Nanobody mutations at the interface with a DUF6514 family protein

The target is a DUF6514 family protein from Oscillospiraceae, possibly a single domain of it.

Target sequence: MRSVYMGDCRLGGGTVRYHLLVEEVEGLGENYGVQLEGFGQMEAISGVTVSQSRALALLEKLRRCAVTPTGLRDVVEDWLLS

Starting nanobody (VHH), numbered sequentially along the chain: QVQLQESGGGSVQPGGSLTLSCAASGYTSSFLAMGWFRQAPGKENEGVAAITTGRGTTTYADSVKGRFTISRDNAKDTVYLRMNSLKPEDTAIYYCASGGNIRLTRAFYRYWGQGTQVTVSS

All structures and outcomes here are computed predictions, and none has been checked by experiment.

Trial 1. The mutation F108A, in the binder's CDR3, is predicted to be very harmful. F108 lies against a target loop made of G47, V48, T49 and V50, whereas alanine only grazes the target's N31 and G47. The ring probably covers surface that a lone methyl group cannot reach. The starting design is kept.

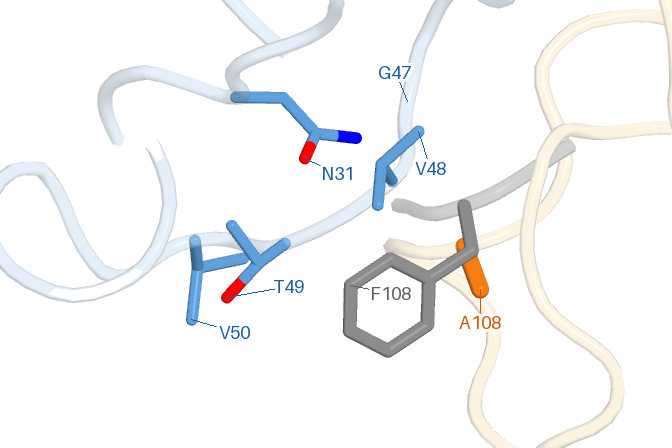
F108A beside target N31 and G47 to V50, with the old side chain in gray, the new one in orange and the target's residues in blue. Here and below, any dashes link polar atoms that lie close in one sampled model; some don't hold up in repeat predictions, and the text doesn't count them.

Trial 2. With N101V, also in CDR3, predicted binding is far weaker. The binder's N101 hydrogen-bonds to the backbone of target V48 and rests against L80. Valine has no polar group for that bond, which may be the cause, but the mutant has no reliably modelled pose in which to check. N101 stays.

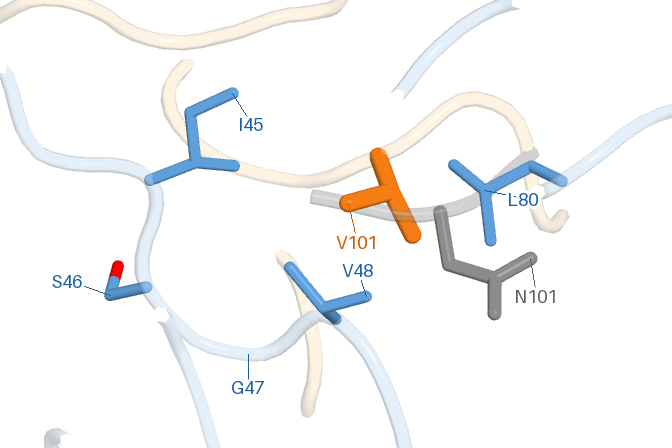
N101V with target I45 to V48 and L80.

Trial 3. N101D is also predicted to be strongly deleterious, and again no dependable pose emerges. Aspartate has nearly the shape of asparagine, but it is charged and cannot donate a hydrogen bond. Taken with valine, this suggests that the site by target V48 and L80 needs a neutral donor. The starting design remains the best so far.

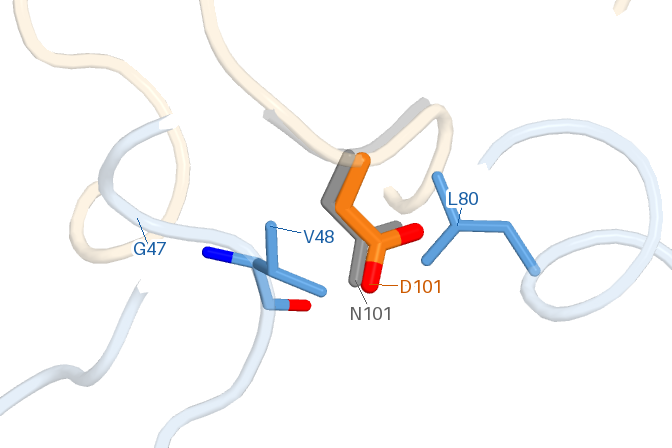
N101D with target G47, V48 and L80.

Trial 4. R55K, in CDR2, is predicted to be neutral. The binder's R55 forms a salt bridge with D78 on a target helix, and its backbone hydrogen-bonds to E77. Lysine preserves both interactions and also leans on E77, so the two basic residues seem to serve equally well. The mutation is not carried forward.

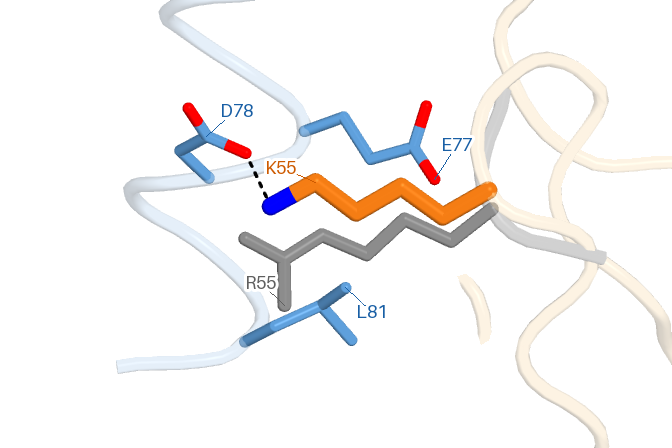
R55K with target E77, D78 and L81.

Trial 5. The CDR1 mutant L32I is expected to be a stronger binder. L32 sits among the target's I45, on a strand, and R73, V76 and L80, on a helix. Isoleucine keeps these neighbours and reaches E77 too. The two side chains have the same size and hydrophobic character, so the gain plausibly comes from shape, with a branch nearer the backbone fitting this site more closely. L32I becomes the best design so far.

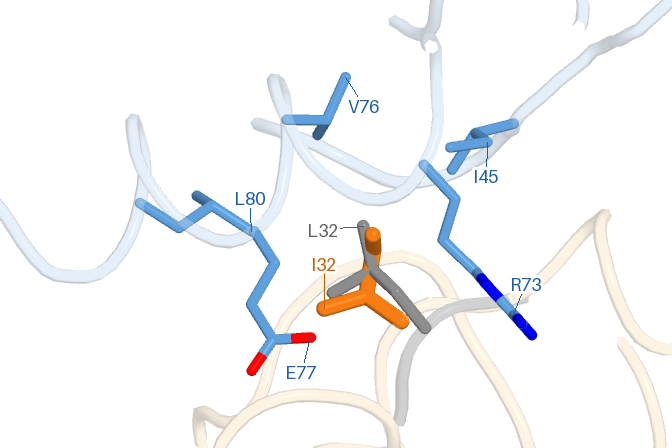
L32I with target I45, R73, V76, E77 and L80.

Trial 6. Predicted affinity is much lower after T52Y in CDR2. The binder's small T52 both touches and hydrogen-bonds to target E77. Tyrosine makes these kinds of contact with D74 instead, and the nanobody adopts a different pose. The ring is probably too large for the original arrangement, and the new hydrogen bond does not appear to compensate. T52 is retained.

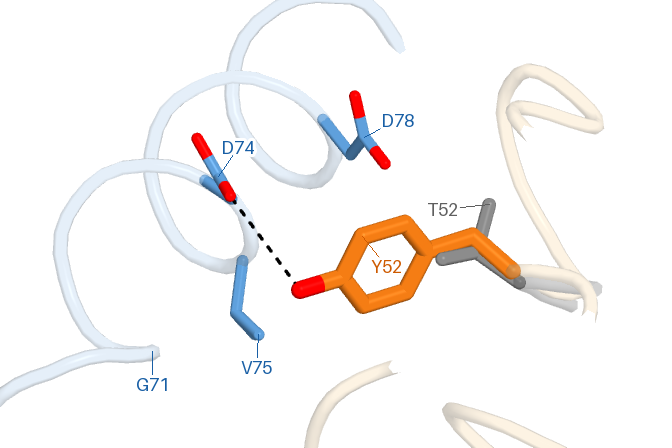
T52Y with target G71, D74, V75 and D78, with the old binder superimposed on the new pose.

Trial 7. G100W, in CDR3, is predicted to be highly deleterious. The binder's G100 forms a backbone-to-backbone hydrogen bond with target S46, which brings the two chains close together. The mutant cannot be placed with confidence, but a likely explanation is that such a close approach leaves no room for tryptophan. The mutation is dropped.

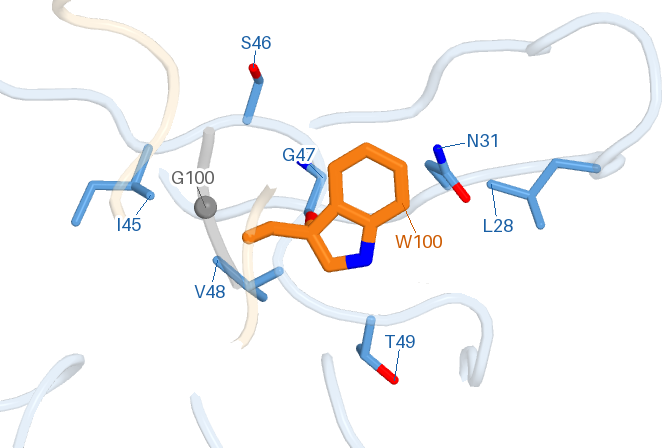
G100W with target L28, N31 and I45 to T49.

Trial 8. G100M is likewise expected to be a far weaker binder, with no trustworthy pose. Methionine is slimmer and more flexible than tryptophan, yet this brings no rescue. The pairing with target S46 may depend on glycine's lack of a side chain, or on the backbone angles that glycine allows. The L32I design is still the best so far.

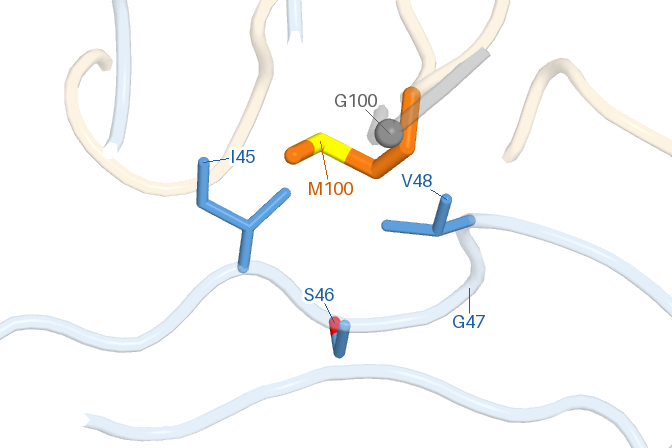
G100M with target I45 to V48.

Trial 9. R55K, now made on the L32I design, leaves predicted affinity about the same. In this background the binder's R55 also rests on target E77 and L81. Lysine gives up L81 but keeps the contact with E77, the backbone hydrogen bond to it and the salt bridge with D78. The touch on L81 therefore seems to matter little. R55 stays.

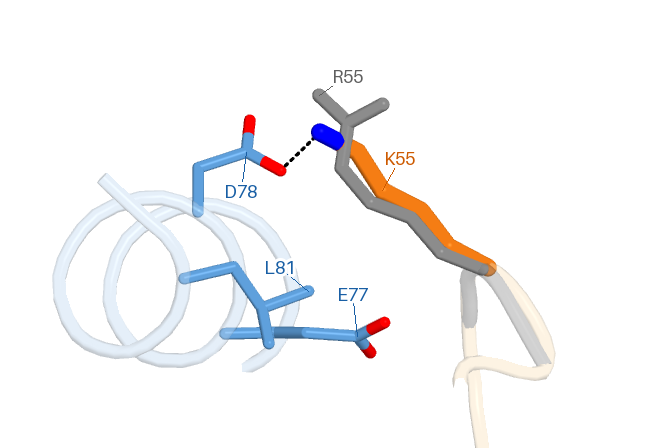
R55K in the L32I design, with target E77, D78 and L81.

Trial 10. With R55P, predicted binding is much weaker. Proline only brushes target E77, losing the hydrogen bond to it, the salt bridge with D78 and the contact with L81. Unlike arginine and lysine, proline has no backbone NH to offer an acidic side chain, and it restricts the shape of the loop. Several things change at once, so the loss cannot be assigned to any one of them. The mutation is discarded.

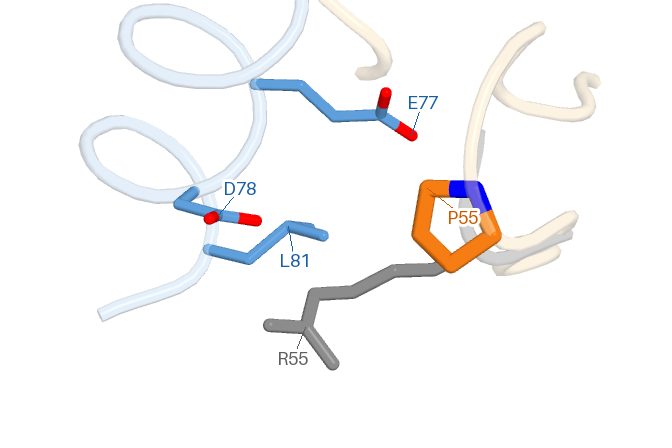
R55P with target E77, D78 and L81.

Trial 11. A107I, in CDR3, is predicted to be beneficial. The binder's A107 touches target V25 and L28, and its backbone hydrogen-bonds to N31. Isoleucine keeps all of this and extends to G29 and V50, while the neighbouring binder residue R106 gains a contact with L28. The larger aliphatic side chain appears to fill a hydrophobic patch that alanine only partly covers. The design with L32I and A107I is now the best so far.

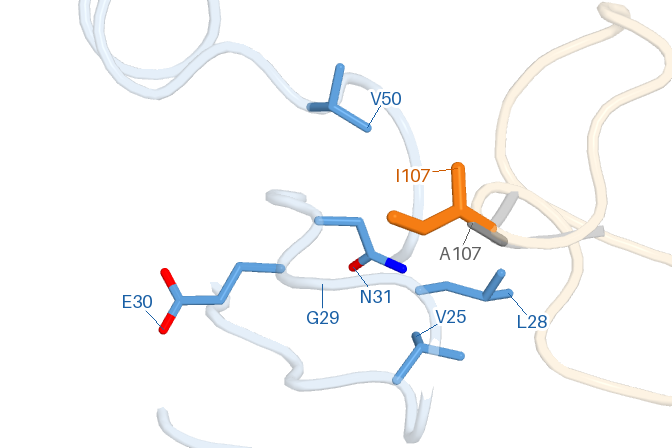
A107I with target V25, L28 to N31 and V50.

Trial 12. Predicted affinity is lower with I107Y. Tyrosine retains the contacts with target V25 and L28 and the backbone hydrogen bond to N31, but loses G29 and V50. The binder's R106 also comes away from L28. Extra size alone is evidently not enough, and a compact, branched side chain seems to suit this patch better than a long, flat one. I107 is kept.

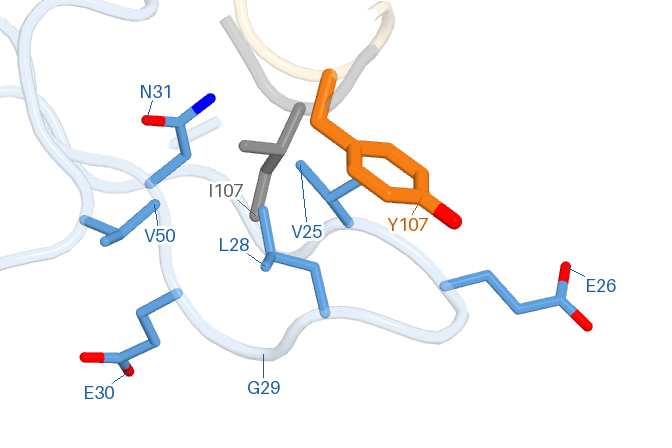
I107Y with target V25, E26, L28 to N31 and V50.

Trial 13. The CDR1 mutation Y27R is predicted to be harmless, though it brings no gain. The binder's Y27 lies against target E43 and hydrogen-bonds both to it and to the backbone of A44. Arginine instead forms a salt bridge with E43 and a hydrogen bond to the backbone of M42. One way of engaging this strand apparently substitutes for the other. The best design so far keeps Y27.

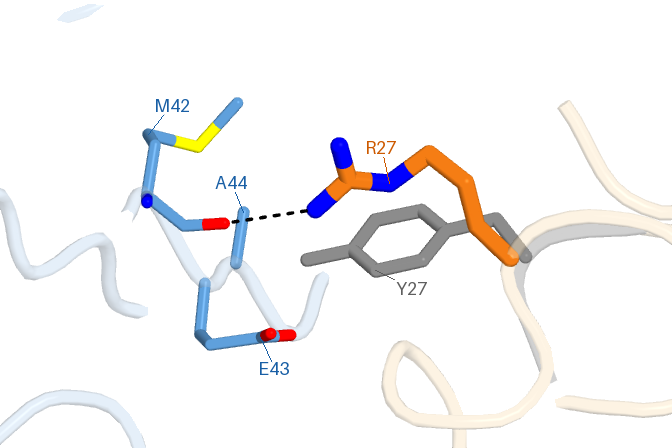
Y27R with target M42, E43 and A44.

Trial 14. Predicted binding is essentially unchanged by R55H. Histidine keeps the backbone hydrogen bond to target E77 and the packing against E77 and L81, and it replaces the salt bridge to D78 with a hydrogen bond. A full positive charge thus seems unnecessary. What arginine, lysine and histidine share, and proline lacks, is the backbone bond to E77 and a polar link to D78. R55 is left in place.

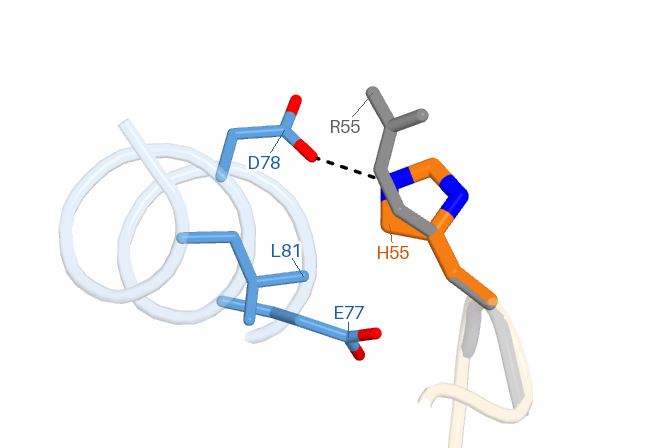
R55H with target E77, D78 and L81.

Trial 15. G100P is predicted to be severely harmful. Proline presses against target S46, G47 and V48, but the backbone hydrogen bond with S46 is gone. Other contacts shift as well: the binder's Y27 loses its hold on E43 and A44, the binder's T53 and the backbone of its F31 gain hydrogen bonds to R73, and its R110 gains one to S46. These additions do not seem to repay the losses. As with tryptophan and methionine, the likely problem is disruption of the close pairing that glycine permits, and G100 stays.

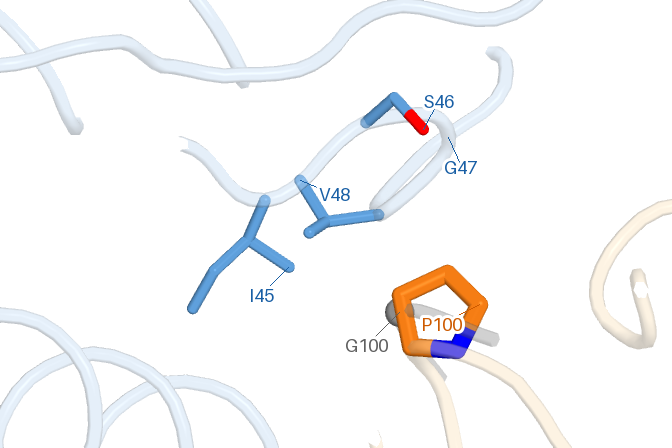
G100P with target I45 to V48.

Trial 16. S29N, in CDR1, is predicted to be neutral. The binder's S29 hydrogen-bonds to target E43, whereas asparagine makes only glancing contact with E43, A44, I45 and R73. Since the bond disappears at no clear cost, it probably contributes little. The mutation is not adopted.

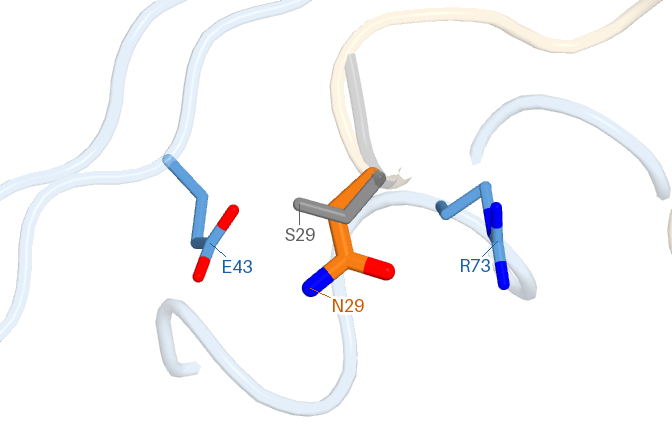
S29N with target E43 and R73.

Trial 17. The F108T mutant is expected to be a weaker binder. In the best design so far, the binder's F108 covers target V48, T49 and V50, while threonine reaches only G47. As with alanine in trial 1, a small side chain seems unable to replace the broad surface of the ring. F108 is retained.

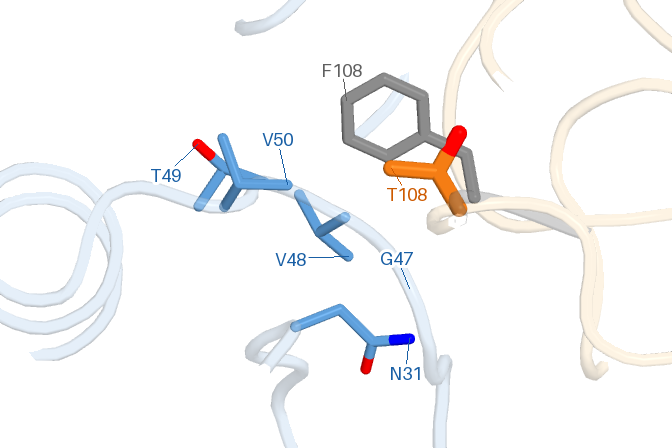
F108T with target N31 and G47 to V50.

The best design overall is the one from trial 11, carrying L32I and A107I. Its interface is modelled with confidence, and its predicted binding is far stronger than that of the starting nanobody.

Final sequence: QVQLQESGGGSVQPGGSLTLSCAASGYTSSFIAMGWFRQAPGKENEGVAAITTGRGTTTYADSVKGRFTISRDNAKDTVYLRMNSLKPEDTAIYYCASGGNIRLTRIFYRYWGQGTQVTVSS

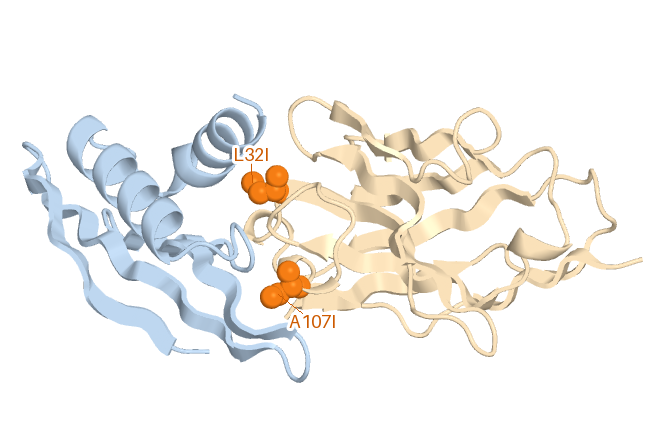
The final complex, with the target in pale blue, the binder in pale orange and the side chains changed from the start, I32 and I107, as orange spheres.

Against this target, the predictions favor well-fitted hydrophobic side chains around a closely paired CDR3. Isoleucine is preferred at binder position 32, between target I45 and the helix bearing V76 and L80, and at position 107, on the patch formed by V25, L28, G29 and V50. Along the target loop from S46 to V50, they favor glycine at binder position 100 for backbone pairing, asparagine at 101 for its hydrogen bond to V48, and the large ring of phenylalanine at 108.

At the acidic helix face, the predictions favor the small, polar threonine at binder position 52 beside target E77. Position 55 accepts arginine, lysine or histidine, each of which keeps the backbone bond to E77 and reaches D78. There is also latitude near target E43, where binder position 27 takes tyrosine or arginine and position 29 takes serine or asparagine.

The predictions argue against replacing the binder's G100 or N101, shrinking F108, putting proline at 55, or placing tyrosine at 52 or 107. The predicted gains come from better shape matching at hydrophobic sites the binder already touches, with the hydrogen bonds around them left intact.